# Design review: a nanobody against a Botryosphaeriaceae BRCT domain protein

The site on this putative BRCT domain protein from Botryosphaeriaceae posed a problem of mixed chemistry. Its helices and loops placed aromatic and aliphatic side chains among polar and charged ones, many of them acidic. A binder had to cover nonpolar surface while leaving the neighboring polar groups with either a partner or access to water.

Target sequence: MPDQADQARAQSPLAGVILCCTSINAEQRNELAKWATEMGAAHKYDLTSDVTHLVVGHIDTHKYKYVAKERPDVKVVTPKWVAAVRESWLQGGETDVEKLEEEHRVPTFFDLRICITGFEELSQRKYLEDTVIAHGAFYQGDLTKAVTHLIVAVPTGKKYDFARQHKIKTVSLEWITDSIERRMTLDETLYDPILPREEPTK

Starting nanobody sequence: EVQLVESGGGLVQAGESLRLSCAASGSTSRILIMGWYRQPPGKQREGVAAIGMEGKIDYAESVKGRFAISKANAKNTVYLQMNSLRPEDTAVYYCKVFSVLGNYWGQGTQVTVSS

In silico complex, binder last:
Amino acid sequence: MPDQADQARAQSPLAGVILCCTSINAEQRNELAKWATEMGAAHKYDLTSDVTHLVVGHIDTHKYKYVAKERPDVKVVTPKWVAAVRESWLQGGETDVEKLEEEHRVPTFFDLRICITGFEELSQRKYLEDTVIAHGAFYQGDLTKAVTHLIVAVPTGKKYDFARQHKIKTVSLEWITDSIERRMTLDETLYDPILPREEPTK
Amino acid sequence: EVQLVESGGGLVQAGESLRLSCAASGSTSRILIMGWYRQPPGKQREGVAAIGMEGKIDYAESVKGRFAISKANAKNTVYLQMNSLRPEDTAVYYCKVFSVLGNYWGQGTQVTVSS
């Protein structure tokens, strides 16, 4: 027979979860909150210190940026996570909530449109393209106003000047590697390619 | 700056194996690609194998199935296991690192395969 903790999780699979939404419209948020509450979670409108999960519509929000910087303990998921847990729970089987959490994690570069400049080797350009796509971004070879981020090897040149004039975020290559390590898009102002660079050390 | 130290080259008979190594120092977790290039006598330098920070591997068609690239993350070291060597594999083999600070090359190590 399952112990009482296993039986409680089968009846309330989100027990202990406290979720907060960002960039989710009111109708969808209310539905998510209702479903989560039925499954044993609490819902908070504000990102309070006891929040365990942030449900994300798009990542350009103060809540997302705060979690990226200050709350590595908070899991960031799409609304599909709540739906997937609910679907499994309603079928009456075992629900692996943590597996679904990973499957529905917000990709690191979710919905970003990334262009690069100053990387002359085709293999390096292809590697960077494949890497950002693998982590949830769209890649664009041509710099247009639709680009959200320009990855800059050297802060000079026509693409760089265009990006600065049109308020496209310009970042050094470290932004990619650090964001991938964090598994969230990091604050671009910390990666301005004009900022002095320290050599990496161990 | 990244400094590269290569080893493992030498003279071998066709069909034998060699293992090259390249240790990167002065670097931390900020290397995106480590790999191997080679320059055969009288020819242009060509790519051989590369491994990315997340483990994605690419090989030149001429070495697939015979060469294996791997890395030891704790040592920032990349290896090239070269099996079933042929005389046409004779070249100076160079380690290359693409890091957030730029591109770095090793000094090269000679591999000579006699028939």
């Amino acid at each position: 027979m399952p112990d009482q903790a296993d039986q409680a999780r089968a009846q309330s699979p989100l027990a202990g979860v406290i979720l907060c939404c960002t960039s989710i419209n009111a109708e969808q948020r209310n539905e998510l909150a209702k479903w989560a509450t039925e499954m044993g979670a609490a819902h908070k409108y504000d990102l309070t210190s006891d929040v365990t999960h942030l449900v994300v519509g798009h990542i350009d929000t103060h809540k997302y940026k705060y979690v990226a910087k200050e709350r590595p303990d908070v899991k960031v998921v799409t609304p599909k996570w709540v739906a997937a847990v609910r679907e499994s729970w309603l079928q009456g089987g075992e629900t692996d909530v943590e597996k679904l959490e990973e499957e529905h994690r917000v990709p690191t570069f979710f919905d970003l449109r990334i262009c690069i400049t100053g990387f002359e080797e085709l293999s390096q350009r292809k590697y960077l393209e494949d890497t950002v796509i693998a982590h949830g971004a769209f890649y664009q070879g041509d710099l247009t106003k639709a680009v959200t981020h320009l990855i800059v090897a050297v802060p000079t040149g026509k693409k760089y000047d265009f990006a600065r004039q049109h308020k496209i975020k310009t970042v050094s290559l470290e932004w990619i590697t650090d964001s991938i390590e964090r598994r969230m898009t990091l604050d671009e102002t910390l990666y301005d390619p004009i900022l002095p660079r320290e050599e990496p050390t161990k | 700056e990244v400094q590269l130290v290569e080893s493992g080259g030498g003279l071998v008979q066709a069909g034998e194996s060699l293992r090259l190594s390249c240790a990167a120092s002065g670097s931390t977790s900020r290397i995106l690609i480590m790999g191997w290039y080679r320059q055969p006598p009288g020819k242009q330098r060509e790519g051989v194998a590369a491994i990315g920070m997340e483990g994605k591997i690419d090989y030149a068609e001429s070495v697939k199935g015979r060469f294996a690239i791997s890395k030891a993350n704790a040592k920032n070291t990349v290896y090239l296991q070269m099996n079933s060597l042929r005389p046409e594999d004779t070249a100076v083999y160079y380690c290359k690192v693409f890091s957030v600070l730029g591109n770095y090359w090793g000094q090269g190590t000679q591999v000579t395969v006699s028939s």

All structures and binding outcomes described here came from computation, and none from experiment. Every target residue mentioned is numbered 119 or higher; lower numbers belong to the nanobody.

In the starting model, the binder's CDR1 laid L32 against target Y127, L173 and T177, with I33 also on Y127 and R30 in a salt bridge with E174. In CDR2, M53 rested on target T177, E54 hydrogen-bonded to H135, and K56 paired with D130. CDR3 set F98 against target F119, Q124 and L173, and V100 against L173 and E174, while K96 formed a salt bridge with E121 and N103 a hydrogen bond with Q124. Each candidate was built on the incumbent, the best design up to that point, and compared with it.

## 1. G52V

With G52V in CDR2, the modelled interface deteriorated. Glycine had only grazed target Y127, whereas valine packed against it, and binder Y37 gained a hydrogen bond to target E121. However, the backbones of binder L32 and M53 lost their hydrogen bonds to Y127, and L32 left T177. The branched, nonpolar side chain probably disturbed the tyrosine's polar contacts without offering a substitute.

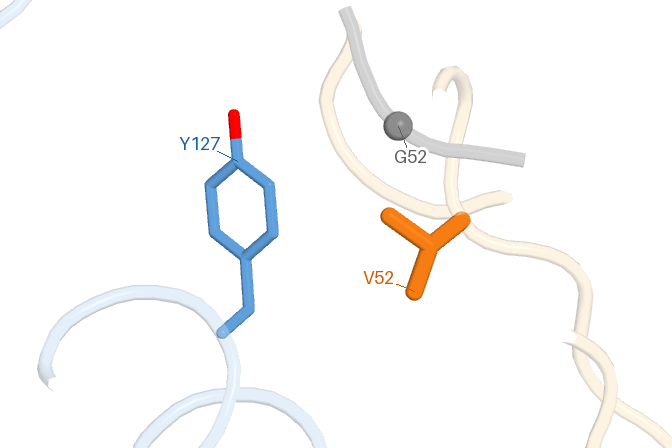
G52V beside target Y127, with the old side chain in gray, the new one in orange and the target in blue. Here and below, any dashes link polar atoms that lie close in one sampled model; the text counts only contacts that most of the models share.

## 2. L32S

The CDR1 replacement L32S was predicted to be very harmful. Leucine had spanned target Y127, L173 and T177, and with serine the nanobody could not be placed reliably. A short hydroxyl side chain presumably could not cover the nonpolar surface between those residues.

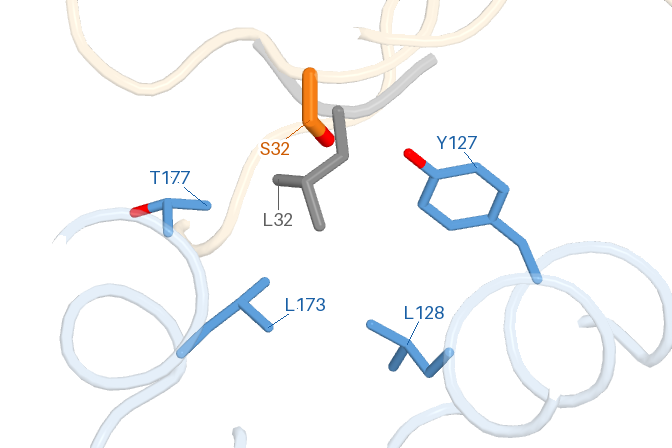
L32S, superimposed on the earlier design's pose, with target Y127, L128, L173 and T177.

## 3. S99E

S99E, in CDR3, made the nanobody much less likely to bind, by the model. Serine had made only marginal contact with target L173, yet the candidate had no dependable pose. A longer, charged side chain may have been hard to accommodate there, but the original contact did not explain so large an effect.

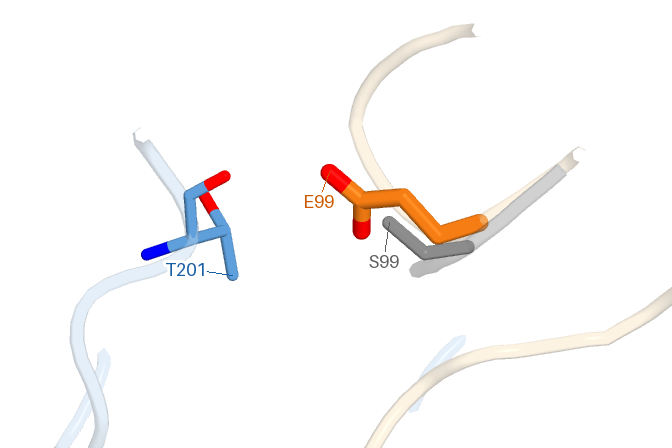
S99E, shown with target T201.

## 4. E54Y

Placing tyrosine in CDR2 through E54Y was predicted to be harmful. Glutamate had both touched target H135 and hydrogen-bonded to it. Tyrosine spread across T131, H135 and I180 but made no such bond, which suggested that the polar interaction was worth more here than broader packing.

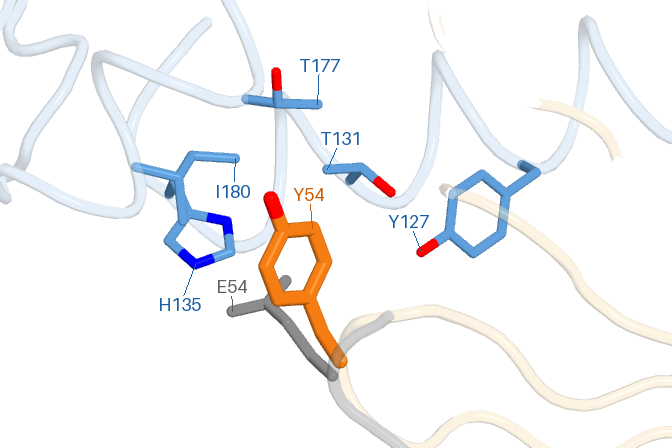
E54Y among target Y127, T131, H135, T177 and I180.

## 5. G52H

The candidate carrying G52H in CDR2 was less likely to bind, by the model. Histidine packed against target Y127, which glycine had hardly reached, but the nanobody shifted. The backbone of binder E1 lost its hydrogen bond to target E199, and L32 lost both its backbone bond to Y127 and its packing against T177. As with valine, the added contact seemed to come at the expense of existing ones.

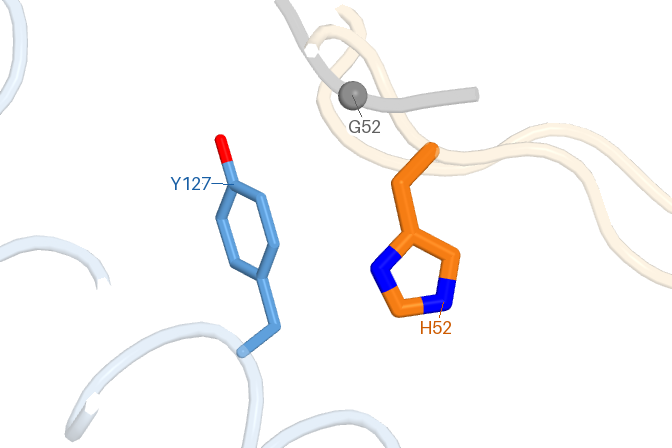
G52H next to target Y127.

## 6. M53F

M53F in CDR2 improved the modelled interface. Phenylalanine kept methionine's backbone hydrogen bond to target Y127 and its contact with T177, and added packing against Y127 and I180. The broad, rigid ring probably covered this nonpolar helical surface better than a flexible thioether chain. This candidate replaced the starting design as the incumbent.

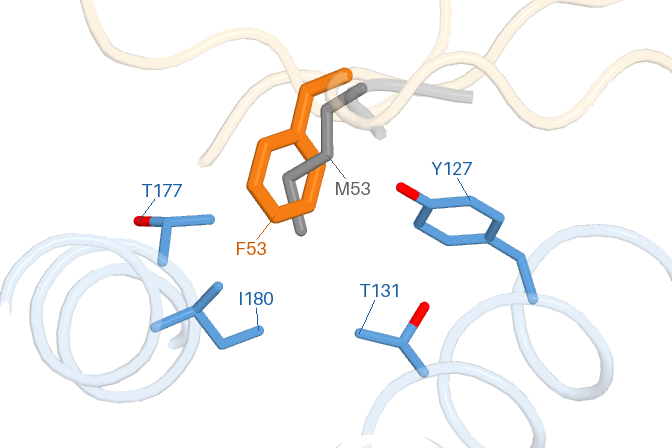
M53F with target Y127, T131, T177 and I180.

## 7. L32H

After L32H in CDR1, the modelled interface deteriorated sharply. No reliable pose remained in place of the one in which leucine had touched target Y127, L173 and T177. Histidine is much closer to leucine in size than serine is, so bulk alone appeared insufficient. The position probably also needed leucine's nonpolar character or shape.

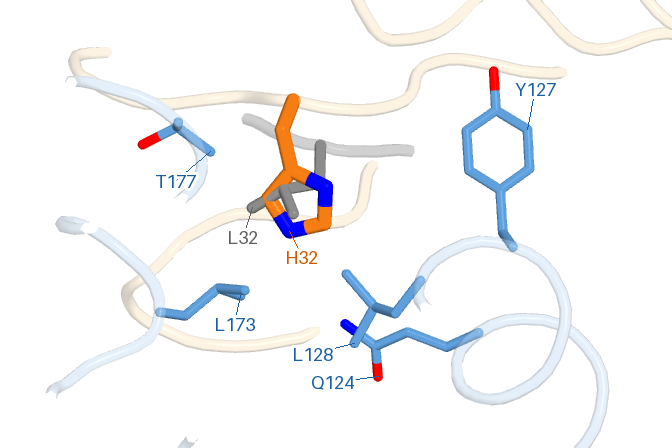
L32H among target Q124, Y127, L128, L173 and T177.

## 8. F98L

F98L, in CDR3, was predicted to do substantial harm. Leucine still reached target Q124 and L173 but lost phenylalanine's contact with F119, and binder L32 stopped packing against Y127. Hydrophobicity by itself did not seem enough at this position, where the reach and flat face of an aromatic ring may have been needed to meet F119.

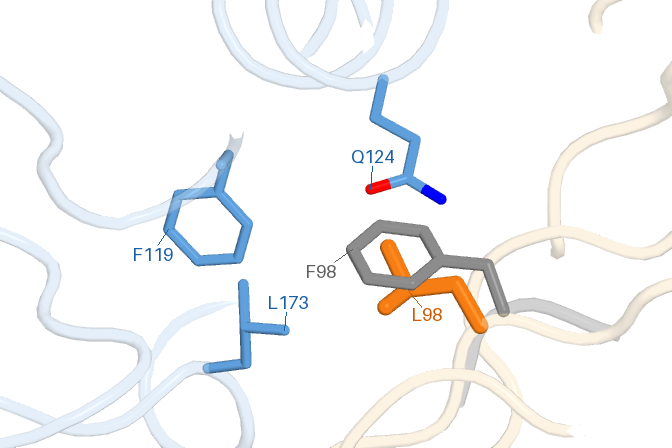
F98L facing target F119, Q124 and L173.

## 9. R30K+F98W+L101R

Together, R30K+F98W+L101R made the nanobody more likely to bind, by the model. In the incumbent, CDR1 residue R30 had by now formed salt bridges with target D178 and E181; lysine preserved these and also lay against T177. In CDR3, tryptophan retained the contacts with target F119, Q124 and L173 and extended to L128. L101 had only brushed R197 and E198, whereas arginine packed against R197 despite their shared positive charge.

Fuller coverage of the nonpolar patch by the larger ring was a plausible contribution, but no replacement was tested alone, so none could be given the credit. All three were carried forward.

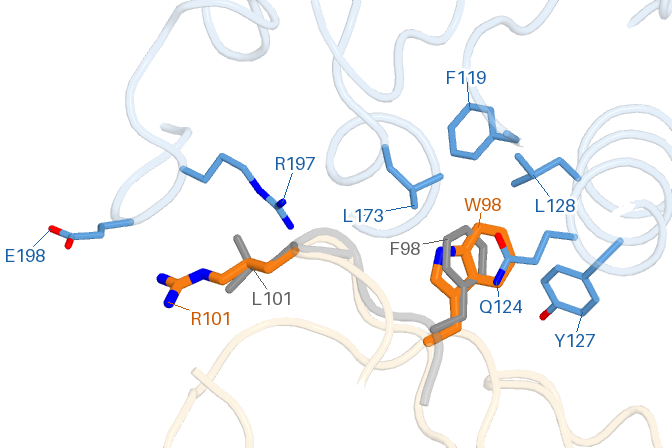
F98W and L101R with target F119, Q124, Y127, L128, L173, R197 and E198.

## 10. K30N+R101Y+G102Y

The combination K30N+R101Y+G102Y was predicted to be severely harmful, and it yielded no trustworthy pose. Asparagine removed the CDR1 charge that had paired with target D178 and E181. In CDR3, one tyrosine replaced the arginine lying against R197, and another replaced a glycine that had no stable target contact. Lost charge pairing, crowding or a changed loop shape could each have been responsible.

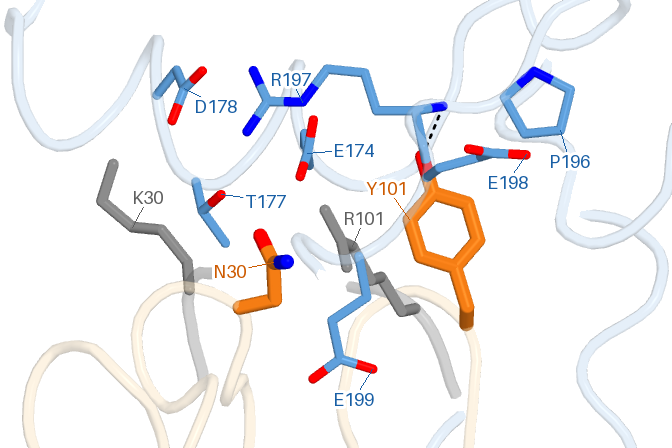
R101Y and K30N with target E174, T177, D178 and P196 through E199.

## 11. T28V

T28V in CDR1 was predicted to be harmless, though it brought no clear gain. Neither threonine nor the similarly shaped valine held a steady contact with the target at this stage, so exchanging a hydroxyl for a methyl group presumably mattered little. The incumbent kept T28.

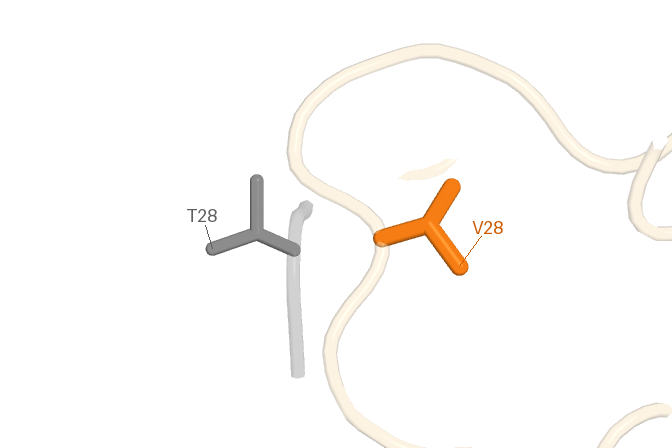
T28V, with no target residue near enough to be drawn.

## 12. L32E

By the model, L32E in CDR1 left the nanobody far less likely to bind. Leucine had been lying against target Y127, L173 and T177, and the glutamate variant found no convincing placement. Burying a carboxylate without a partner is costly, and the result agreed with those for serine and histidine in suggesting that this spot disfavored polar side chains.

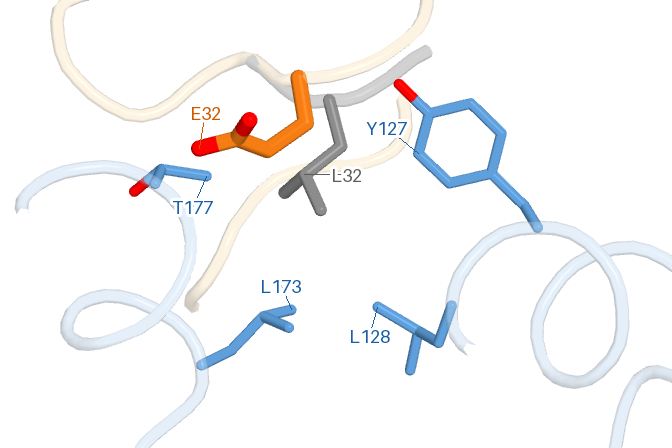
L32E, overlaid on the earlier design's pose, with target Y127, L128, L173 and T177.

## 13. G52D

The CDR2 replacement G52D was predicted to be helpful. Where glycine had scarcely met target Y127, aspartate both packed against it and formed a hydrogen bond with it. Binder E54 gained contact with target I180, although L32 and F53 no longer packed against Y127.

Valine and histidine had also reached this tyrosine, but neither had hydrogen-bonded to it. The likely distinction was that a compact acceptor could partner the tyrosine's hydroxyl and so repay the rearrangement around it. D52 became part of the incumbent.

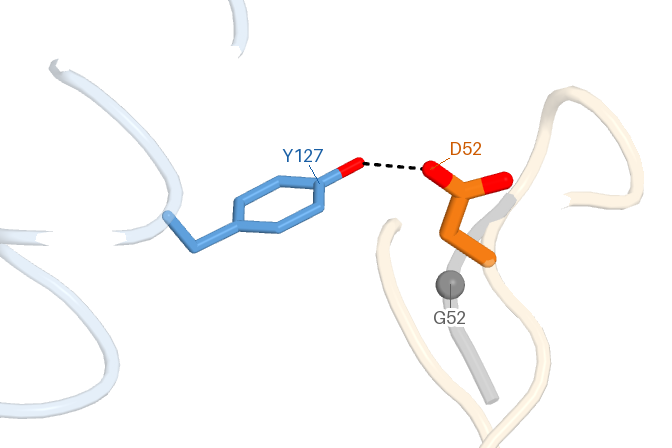
G52D alongside target Y127.

## 14. S27A+T28N+S99K

The modelled interface deteriorated with S27A+T28N+S99K. CDR1 positions 27 and 28 had no persistent target contact before or after, and in CDR3 lysine gave up serine's faint contact with target L173. These small differences did not explain the outcome. Position 99 had also been changed in the unfavorable S99E, but its role here could not be separated from the other replacements.

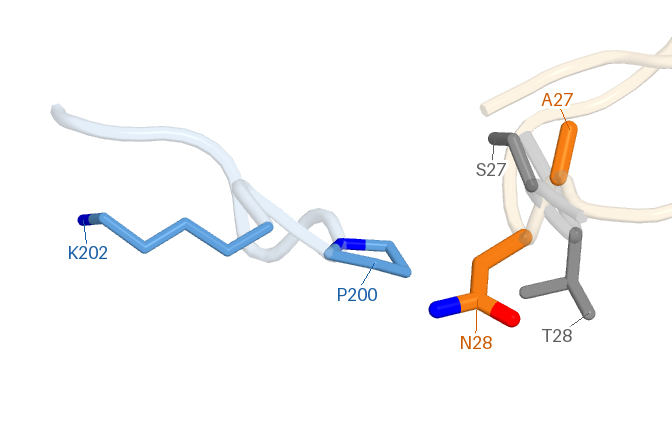
T28N and S27A with target P200 and K202.

## 15. S27G+L32F+W98E

S27G+L32F+W98E caused a large deterioration in the modelled interface. Binder W98 had been packing against target F119, Q124, Y127, L128 and L173. Glutamate lost that packing and brought a negative charge close to target E121, while binder N103 lost its hydrogen bond to Q124. In CDR1, F32 kept leucine's contact with L173 but exchanged T177 for Y127, and position 27 still had no steady contact. Loss of the tryptophan looked the likeliest cause, although this candidate did not isolate it.

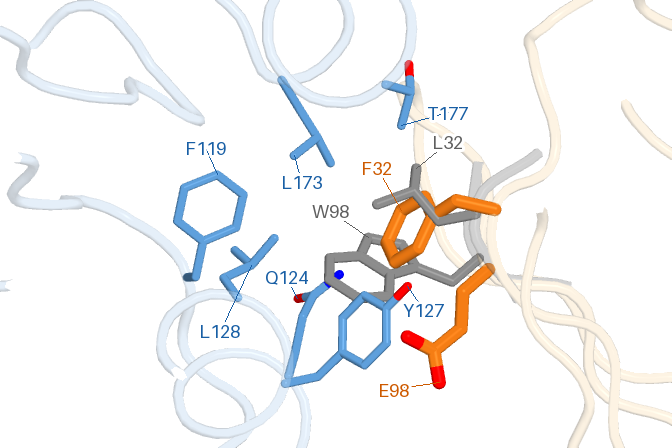
L32F and W98E with target F119, Q124, Y127, L128, L173 and T177.

## 16. W98Q

On its own, W98Q in CDR3 was predicted to be very harmful. Glutamine only skimmed target E121 and Q124, giving up the patch that tryptophan had covered, and the bond from binder N103 to Q124 disappeared again. L32 regained contact with target Y127 and R101 formed a salt bridge with E174, but these did not compensate. Taken with F98L, this pointed to a need for a large aromatic side chain at position 98.

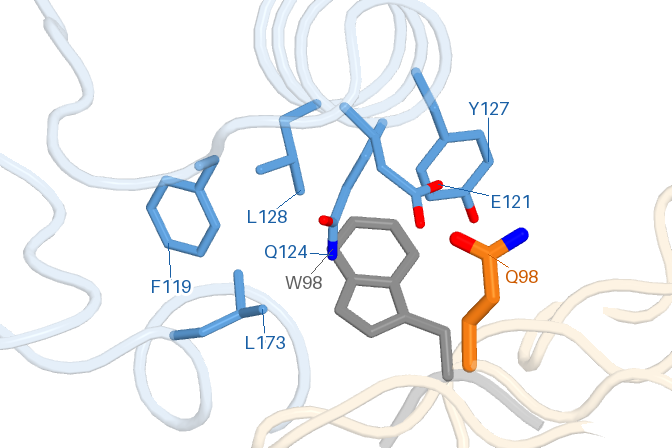
W98Q among target F119, E121, Q124, Y127, L128 and L173.

## 17. K30Y+L32N+F53R

Binding became much less likely, by the model, with K30Y+L32N+F53R, and no credible pose emerged. The replacements removed the lysine paired with target E181, the leucine on L173 and T177, and the phenylalanine on T177 and I180. Earlier polar replacements at position 32 suggested that asparagine might have been damaging enough alone, but the individual effects remained unresolved.

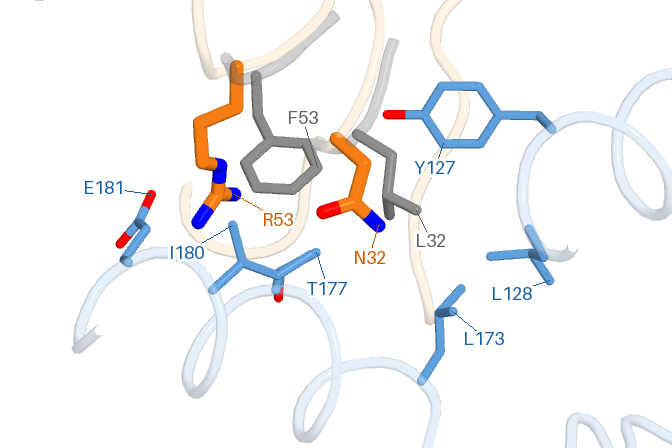
L32N and F53R, placed on the earlier design's pose, with target Y127, L128, L173, T177, I180 and E181.

## 18. L32W+W98Q+N103H

The candidate with L32W+W98Q+N103H was far less likely to bind, by the model, and its position on the target was uncertain. It gave up the leucine against target L173 and T177, the tryptophan reaching F119 and L128, and the asparagine bonded to Q124. W98Q had already been very unfavorable alone, so little could be inferred about the other replacements except that they did not rescue it.

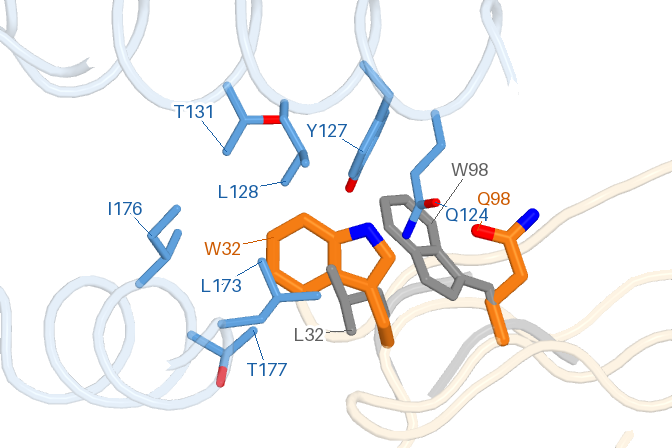
L32W and W98Q with target Q124, Y127, L128, T131, L173, I176 and T177.

## The resulting design

The best design overall was candidate 13, which carried R30K+G52D+M53F+F98W+L101R relative to the start. By the model, it was much more likely to bind than the starting nanobody, and its interface was predicted with confidence.

Final nanobody sequence: EVQLVESGGGLVQAGESLRLSCAASGSTSKILIMGWYRQPPGKQREGVAAIDFEGKIDYAESVKGRFAISKANAKNTVYLQMNSLRPEDTAVYYCKVWSVRGNYWGQGTQVTVSS

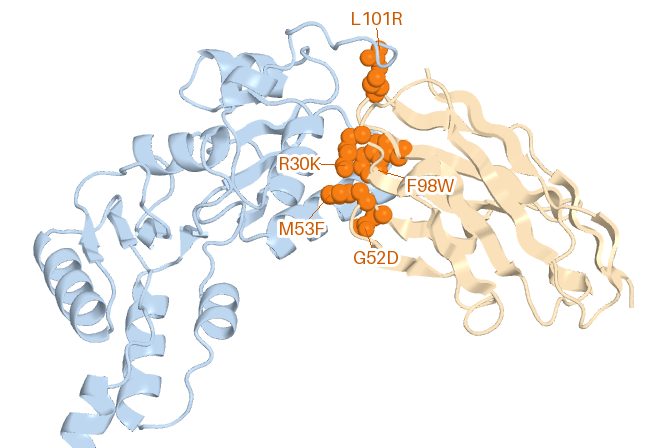
The whole final complex, with the target in pale blue, the binder in pale orange and the side chains that differ from the start as orange spheres.

## What this target wanted from a binder

The predictions favored a nonpolar core carried by binder positions 32 and 98. Leucine at 32 covered target L173 and T177. An aromatic ring at 98 reached F119, and tryptophan, which arrived with other replacements, also covered Q124, Y127, L128 and L173. Phenylalanine was preferred to methionine at 53, against target T177 and I180. Binder I33 and V100 added packing but were never varied.

Around that core, the predictions favored specific polar partners: aspartate at 52 for target Y127, and glutamate at 54 for H135. The final model also paired binder K30 with E181, K96 with E121 and N103 with Q124, although none of these was tested alone. R101 lay beside the like-charged target R197, and its own value remained uncertain. Position 28 tolerated valine.

The predictions argued most strongly against polar or charged side chains at 32, loss of the aromatic ring at 98, and glutamate at 99. They also disfavored valine or histidine at 52 and tyrosine at 54, each of which gained packing but cost hydrogen bonding to target Y127 or H135.